# Mutating a minibinder against a TraR/DksA family regulator

The target is a TraR/DksA family transcriptional regulator from Undibacterium.

Target sequence: MTLTSAQYDVLKQKLDAMKRRIQEELKHRDPAQFAHIEIGDASIDDTLQHEAMSQYLHQHAEWEAVQRASARMAENIADVCKECGETIPFARLEVEPTAERCIRCQGELEADDRRLHLNTHSSM

Starting binder: PPPPSAAARRRRRRRRRLIILEHLAFYMEVLTDEIKDLKAQGDEDNAEEIEQLREKIRKAKETYLRVKRRLEADAQ

The two are predicted to dock like this:
């Protein structure tokens, strides 16, 4: 355990705030409106559907990241890089509470993603 | 390139429906978790808020079943 109790409390508060924000955003949506997206007109509705689906996927991914980060905190491995096992500094976790990788491993992952996006992103 | 075929449009429609079902399941999961948090507080004053969340979940389930039936009817 390399994080202090105070540092763990800060991370828990940040994760709880992210969780509550997602809960608040979702509970004000009307679930029946999701079905309107399903059957809309092809030209205009495709654009709106793409944006709405992208937002939903982002919120879902964010929720899952919060759940995984909370589990890692409960197991006392929140500051352990999942790729190399090195310590994730508190300064990084303070900015990105759901981080699972140290800066080096994250940079390697992003470099691979950029290479893939350059090969396919030109069609976007 | 030529416009999408009827089969291609059907595949896109199926994919959209699957994403909608996944999001509705996510919506219900998040609200169920909020109900659990409210119950864990042990405060009887939360009863109205819990019931409002249950109603939202009920409506989401109705929508989920409606989309699922359309997905199944479109299957061949």
């Amino acid at each position: 355990m390399t994080l202090t109790s105070a540092q763990y409390d800060v991370l828990k508060q940040k994760l709880d705030a992210m969780k509550r924000r997602i809960q608040e955003e979702l509970k004000h949506r009307d679930p029946a409106q999701f079905a309107h997206i399903e059957i809309g007109d092809a030209s205009i509705d495709d654009t709106l559907q793409h944006e709405a689906m992208s937002q939903y996927l982002h919120q879902h991914a964010e929720w899952e990241a919060v759940q995984r980060a909370s589990a890692r905190m409960a197991e006392n491995i929140a500051d352990v890089c999942k790729e190399c096992g090195e310590t994730i500094p508190f300064a990084r976790l303070e900015v990105e509470p759901t981080a699972e990788r140290c800066i080096r491993c994250q940079g390697e992952l992003e470099a691979d993603d950029r290479r893939l996006h350059l090969n396919t992103h030109s069609s976007m | 390139p030529p416009p999408p075929s009827a089969a291609a449009r059907r595949r896109r429609r199926r994919r959209r429906r699957l994403i909608i079902l996944e999001h509705l399941a996510f919506y219900m999961e998040v609200l169920t978790d909020e109900i659990k948090d409210l119950k864990a507080q042990g405060d009887e004053d939360n009863a109205e808020e819990i019931e409002q969340l249950r109603e939202k979940i009920r409506k989401a389930k109705e929508t989920y079943l409606r989309v699922k039936r359309r997905l199944e009817a479109d299957a061949q």

All structures and binding effects described here are computational predictions, not experimental measurements.

## Round 1

The starting binder, our first parent, receives R12H, H23Y, Y27L and R70K. Its Arg12 and Arg70 pair with target Asp46 and Glu38; His23 touches target Phe34 and Tyr56, and Tyr27 meets target Leu26, Arg29 and Pro31.

Predicted affinity is essentially unchanged, so the parent stays. Tyr23 gains a hydrogen bond to target Gln59, while Leu27 loses one to the target backbone. Lys70 keeps its salt bridge; His12 does not. Gains and losses may cancel.

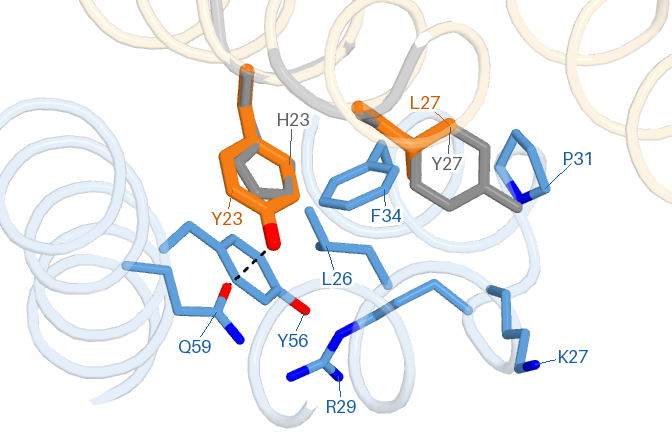
H23Y and Y27L near target Pro31, Phe34 and Gln59, with old side chains gray, new ones orange and target residues blue. Only one of the repeated predictions is pictured each time, with dashes for its possible hydrogen bonds; a bond that most other predictions lack is treated as absent in the text.

## Round 2

R16E, V30D, V67D and R70Y come next. Binder Arg16 pairs with target Asp46, Val30 nestles against target Gln23, Leu26 and Trp63, and Val67 and Arg70 contact target Glu38.

Predicted affinity is far lower, and no reliable pose emerges. Plausibly, the added carboxylates repel target acids and disrupt a hydrophobic patch.

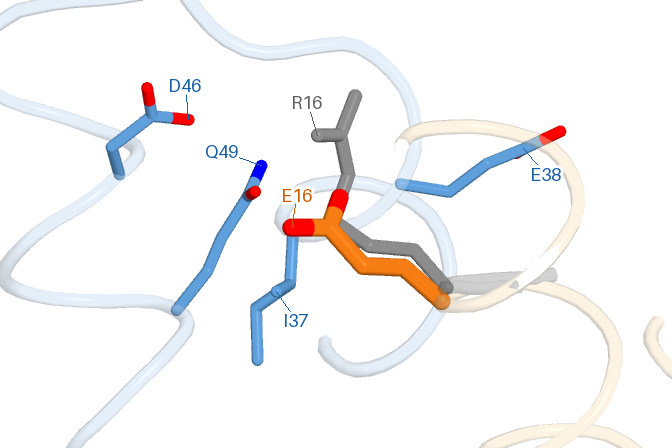
R16E overlaid on the parent's pose, near target Glu38, Asp46 and Gln49.

## Round 3

R16T and R17Y replace arginines paired with target Asp46 and Glu38, while K59I and A60W alter residues beside target Pro31.

The set is predicted to be damaging. Ile59 and Trp60 both rest on target Pro31, and Tyr17 on target Ile39, but binder positions 16, 17 and 70 lose their salt bridges. Extra packing apparently cannot compensate.

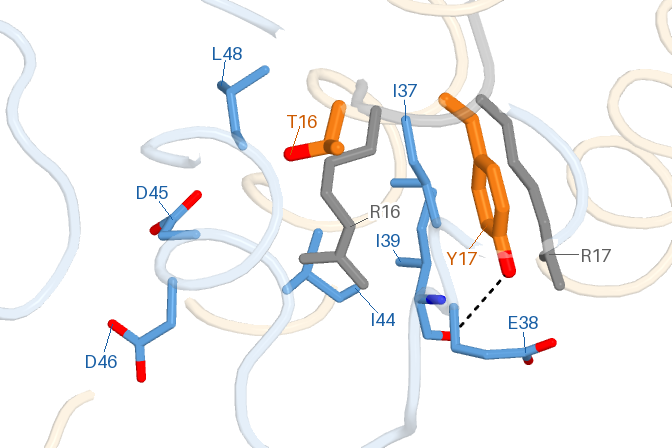
R16T and R17Y beside target Glu38, Ile39 and Asp46.

## Round 4

This round combines R16S, I19V, F26S and R70K. Binder Phe26 lies among target Leu26, Gln59, His60 and Trp63, Ile19 touches target Met53, and both arginines form salt bridges.

Predicted affinity decreases. Val19 still packs and Lys70 still pairs, but Ser16 loses its bridge and Ser26 reaches only target His60. Losing the broad aromatic ring is a likely contributor.

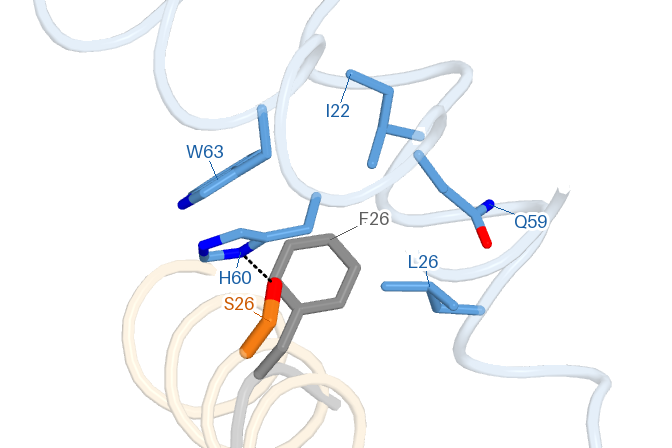
F26S among target Leu26, Gln59, His60 and Trp63.

## Round 5

The mutations are V30I, E34P, T63V and R66P. Binder Val30 touches target Leu26 and Trp63, Glu34 pairs with target Lys27, and Thr63 and Arg66 graze target Ala35.

Predicted affinity is lower. Ile30 keeps its partners and Val63 gains packing, but neither proline holds a contact. Both fall within helices, which proline, lacking a backbone NH, may destabilize.

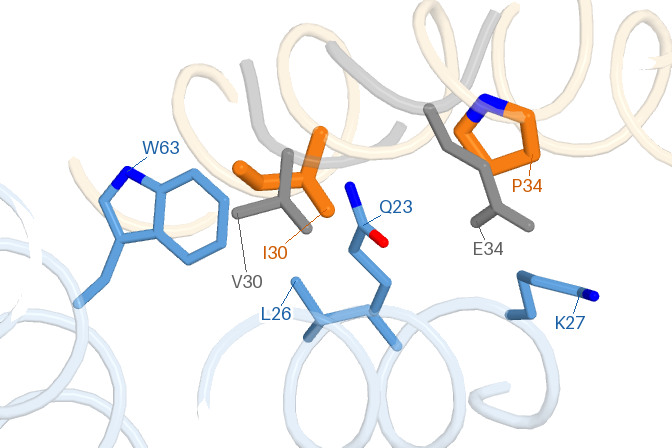
V30I and E34P facing target Gln23, Leu26, Lys27 and Trp63.

## Round 6

I20V and E34T shorten two first-helix residues. Binder Ile20 touches target Phe34, Glu38 and Met53; Glu34 contacts target Gln23 and Lys27.

Predicted affinity increases, and this design becomes the parent. Val20 trades target Met53 for Ile37. Thr34 gives up the salt bridge but hydrogen-bonds to target Gln23, as binder Asp37 now does. Either the repacking or this polar network could be responsible.

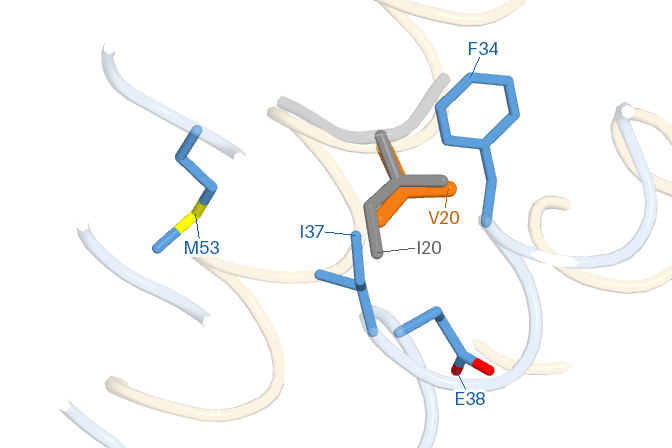
I20V beside target Phe34, Ile37, Glu38 and Met53.

## Round 7

The new parent receives R17E, H23Y, V30I and R66M. Its Arg17 pairs with target Glu38, His23 and Val30 lean on target aromatic rings, and Arg66 brushes target Ala35.

Predicted affinity decreases. Tyr23 adds target Leu26 and Ile30 keeps its partners, but Glu17 and Met66 make no lasting contact. Reversing a charge beside target Glu38 probably contributes.

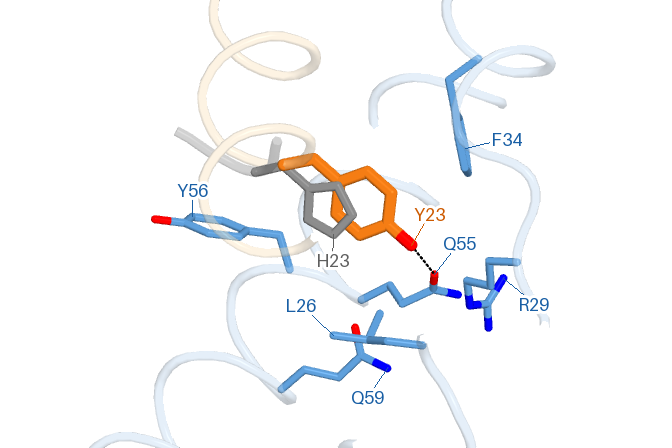
H23Y near target Leu26, Phe34 and Tyr56.

## Round 8

Y27L, E29D, L31K and K59T arrive together. Binder Tyr27 hydrogen-bonds to target Arg29's backbone and Glu29 to target Trp63; Leu31 touches target Leu26, and Lys59 skims target Pro31.

Predicted affinity decreases sharply. Leu27 loses the backbone bond, though Asp29 keeps its bond, Lys31 gains backbone bonds and Thr59 packs. Since Y27L was tolerated in round 1's combination, the contacts do not readily explain so large a drop.

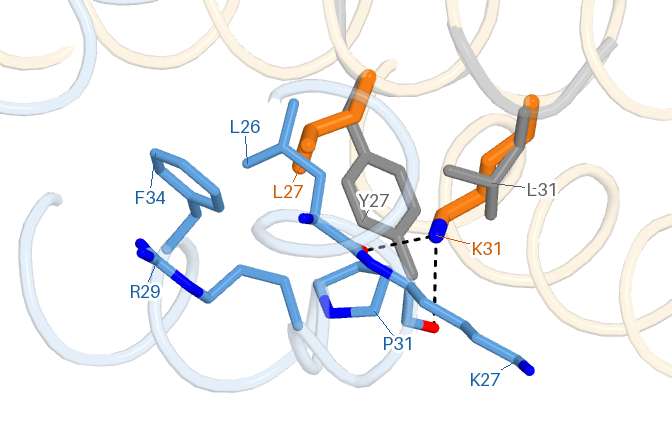
Y27L and L31K near target Leu26, Lys27 and Arg29.

## Round 9

Next are R17Y, Y27D, Q52E and R70L. Both binder arginines pair with target Glu38, Tyr27 lies against target Leu26, Arg29 and Pro31, and Gln52 has no stable partner.

The combination is predicted to be damaging. Asp27 pairs with target Arg29, but Tyr17, Glu52 and Leu70 are unengaged. The new salt bridge may not repay those lost.

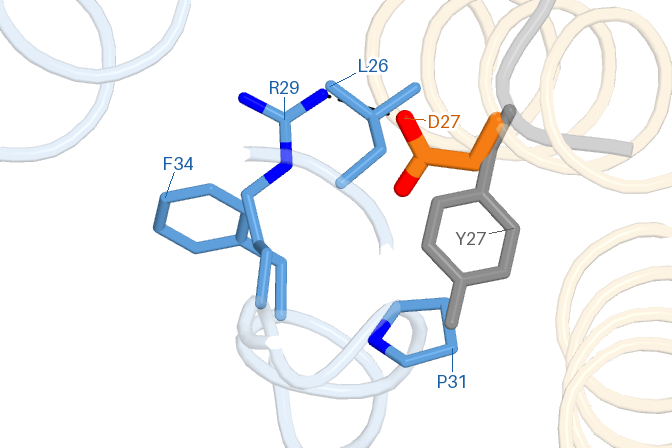
Y27D beside target Leu26, Arg29 and Pro31.

## Round 10

H23I, Y27R, K59L and A73E span both helices. Binder His23 touches target Phe34 and Tyr56, Tyr27 bonds to target Arg29's backbone, Lys59 grazes target Pro31, and Ala73 lacks a partner.

Predicted affinity is higher, and all four carry forward. Ile23 adds packing with target Pro31 and Met53. Arg27 pairs with target Asp30 and hydrogen-bonds to the backbone of target Leu26, Lys27 and Arg29. Arginine's several donors suit carbonyls exposed where a helix ends. Leu59 and Glu73 make no sustained contact, so positions 23 and 27 probably matter more.

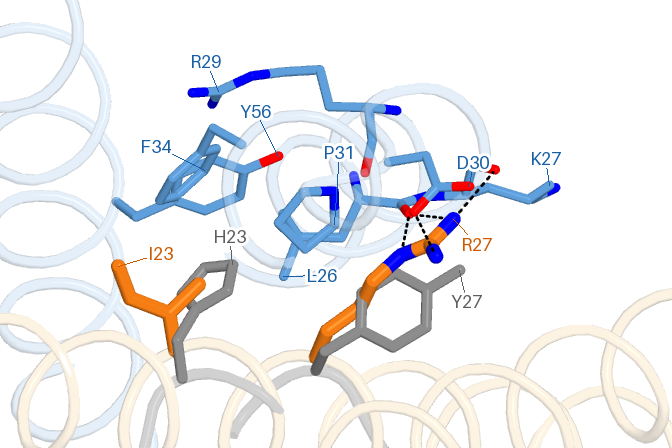
Y27R and H23I near target Arg29, Asp30, Pro31 and Phe34.

## Round 11

E49D and R70L alter the second helix, where binder Glu49 pairs with target Lys27 and Arg70 now pairs with target Asp41.

Both together are predicted to be tolerated; the parent stays. Asp49 disengages, while Leu70 lies against target Glu38 and Ile39. These salt bridges appear dispensable.

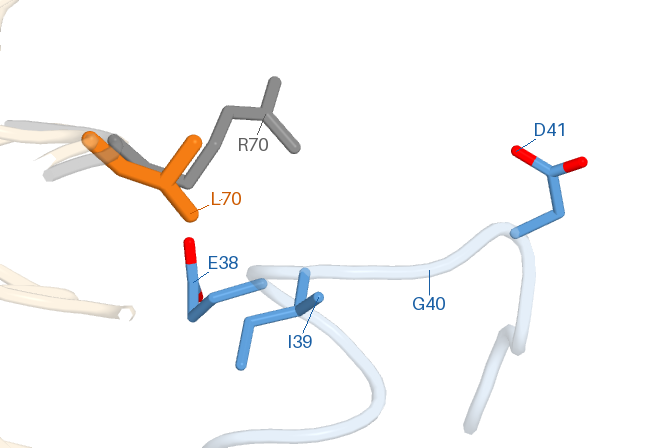
R70L beside target Glu38, Ile39 and Asp41.

## Round 12

L31W accompanies R70L. Binder Leu31 rests on target Lys27, and Arg70 contacts target Ile39 and Asp41.

Predicted affinity holds steady, leaving the parent in place. The binder shifts, Trp31 bonds to target Leu26's backbone and touches target Pro31, and Leu70 detaches. The rearrangement seems an even exchange.

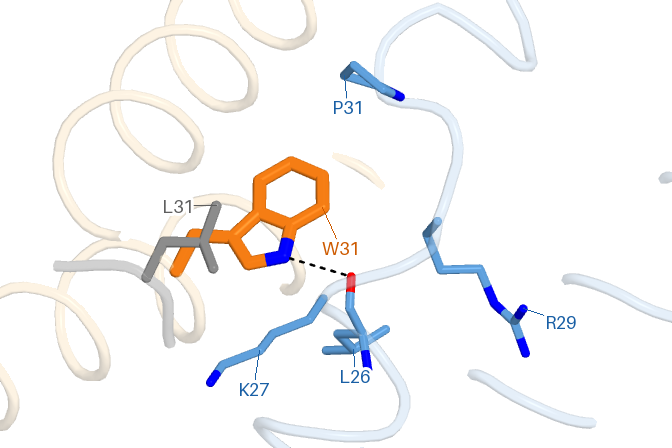
L31W near target Leu26, Lys27 and Pro31.

## Round 13

I19N and V67A replace two hydrophobic binder residues: Ile19 touches target Met53 and Leu57, and Val67 touches target Ile39.

The pair is predicted to be tolerated but is not kept. Asn19 retains both partners and Ala67 loses contact, suggesting neither site demands a large hydrophobic group.

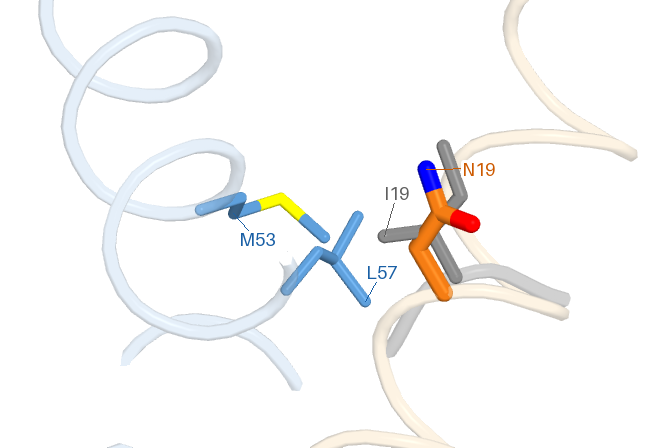
I19N against target Met53 and Leu57.

## Round 14

This round brings R17Y, E22D, E44P and E62R. Binder Arg17 now pairs with target Asp41, Glu22 contacts target Leu57 and His60, and Glu44 and Glu62 lack stable partners.

Predicted affinity is lower. Of the new residues, only Asp22 holds a contact, with target Tyr56. Losing the Arg17 bridge or placing proline in the second helix could explain the decline.

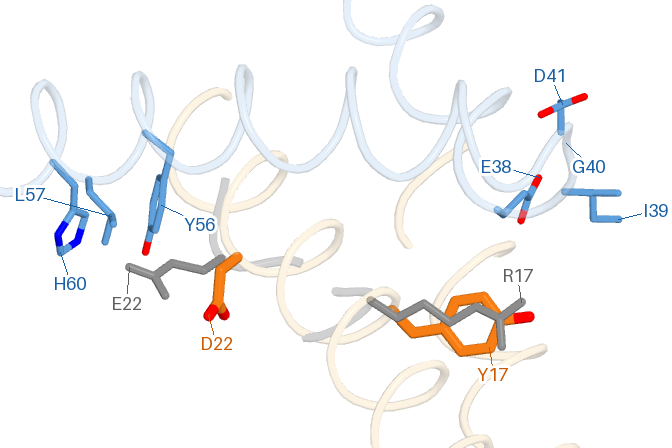
R17Y and E22D near target Asp41, Tyr56 and His60.

## Round 15

I23Y is paired with D37I. Binder Ile23 sits among target Pro31, Phe34, Met53 and Tyr56; Asp37 pairs with target Lys19 and hydrogen-bonds to target Gln23.

Predicted affinity is much lower, with no dependable pose to inspect. Isoleucine cannot replace Asp37's polar bonds. Tyr23, tolerated alongside Leu27 in round 1, might also crowd the binder's Arg27.

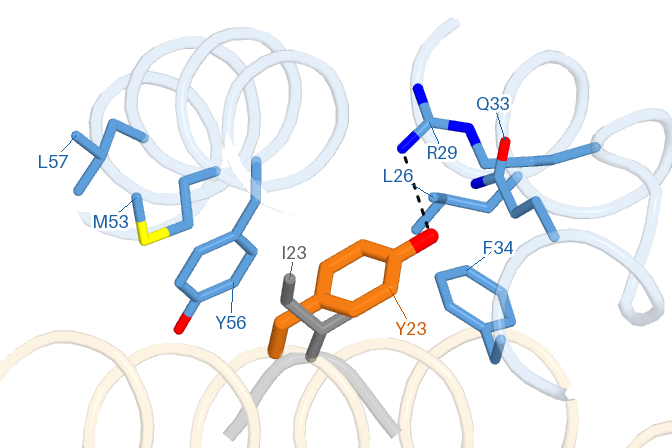
I23Y among target Phe34, Met53 and Tyr56.

## Round 16

I23F, R27I, V30M and D33Y run along the first helix. Binder Ile23 touches target Phe34, Val30 touches target Ile22 and Trp63, and Arg27 and Asp33 pair with target Asp30 and Lys19.

The set is predicted to be severely damaging. Phe23 and Met30 keep only some partners, Ile27 disengages, and Tyr33 retains just target Trp63. Hydrophobic bulk seems a poor substitute for the lost polar bonds.

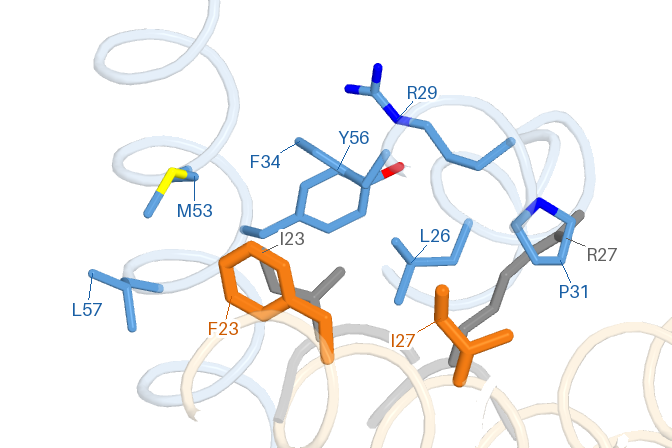
I23F and R27I near target Arg29, Pro31, Phe34 and Tyr56.

## Round 17

R17K and V30M follow. Binder Arg17 engages target Asp41 and the backbone of target Glu38; Val30 meets target Ile22, Gln23, Leu26 and Trp63.

Predicted affinity decreases. Lys17 merely rests against target Glu38, and Met30 loses target Ile22. Shape may matter beyond charge or hydrophobicity, though neither mutation is isolated.

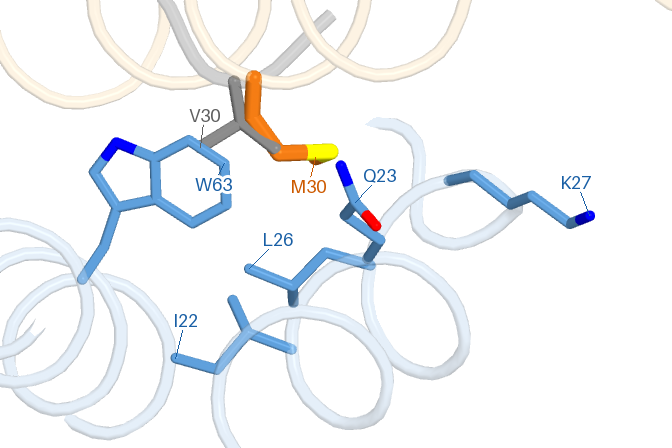
V30M among target Ile22, Gln23, Leu26 and Trp63.

## Round 18

E22D shortens a residue touching target Leu57 and His60, while L31Y enlarges one touching target Lys27.

Predicted affinity is about the same, and the parent stays. In a shifted pose, Asp22 meets target Tyr56 and Tyr31 bonds to target Leu26's backbone. As in round 12, repositioning seems to accommodate an aromatic residue here.

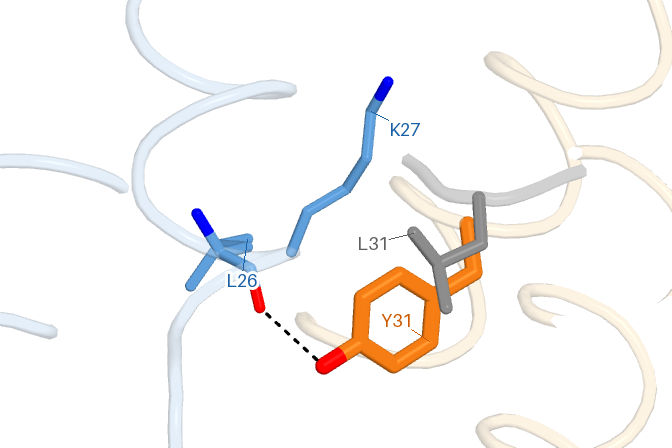
L31Y beside target Leu26 and Lys27.

## What this target wants

The best design by predicted affinity comes from round 10 and carries I20V, H23I, Y27R, E34T, K59L and A73E.

Final binder: PPPPSAAARRRRRRRRRLIVLEILAFRMEVLTDTIKDLKAQGDEDNAEEIEQLREKIRLAKETYLRVKRRLEEDAQ

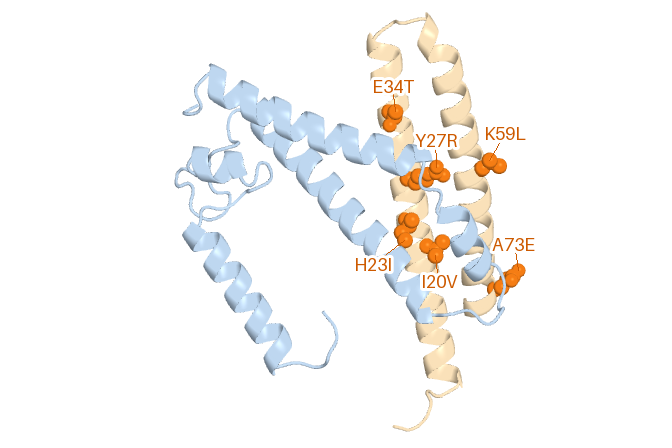
The final complex, with the target pale blue, the binder pale orange and mutated side chains as orange spheres.

The predictions favor an interface carried mainly by the binder's first helix. Its hydrophobic center has Val20 and Ile23 against target Phe34, with aromatic Phe26 and compact Val30 against target Leu26 and Trp63.

Around that center, they favor binder Arg17 facing target Glu38 and Asp41, and binder Arg27 engaging target Asp30 and the nearby backbone. Binder Asp33 and Asp37 complement target Lys19, with small Thr34 beside target Gln23. Binder positions 19, 22, 31, 49, 67 and 70 accept some substitutions.

The predictions disfavor replacing binder Arg17 or Val30, shrinking Phe26, removing the acids facing target Lys19, adding acids opposite the target's acidic patch, and putting proline in helices. Because mutations always came in groups, each preference remains an inference.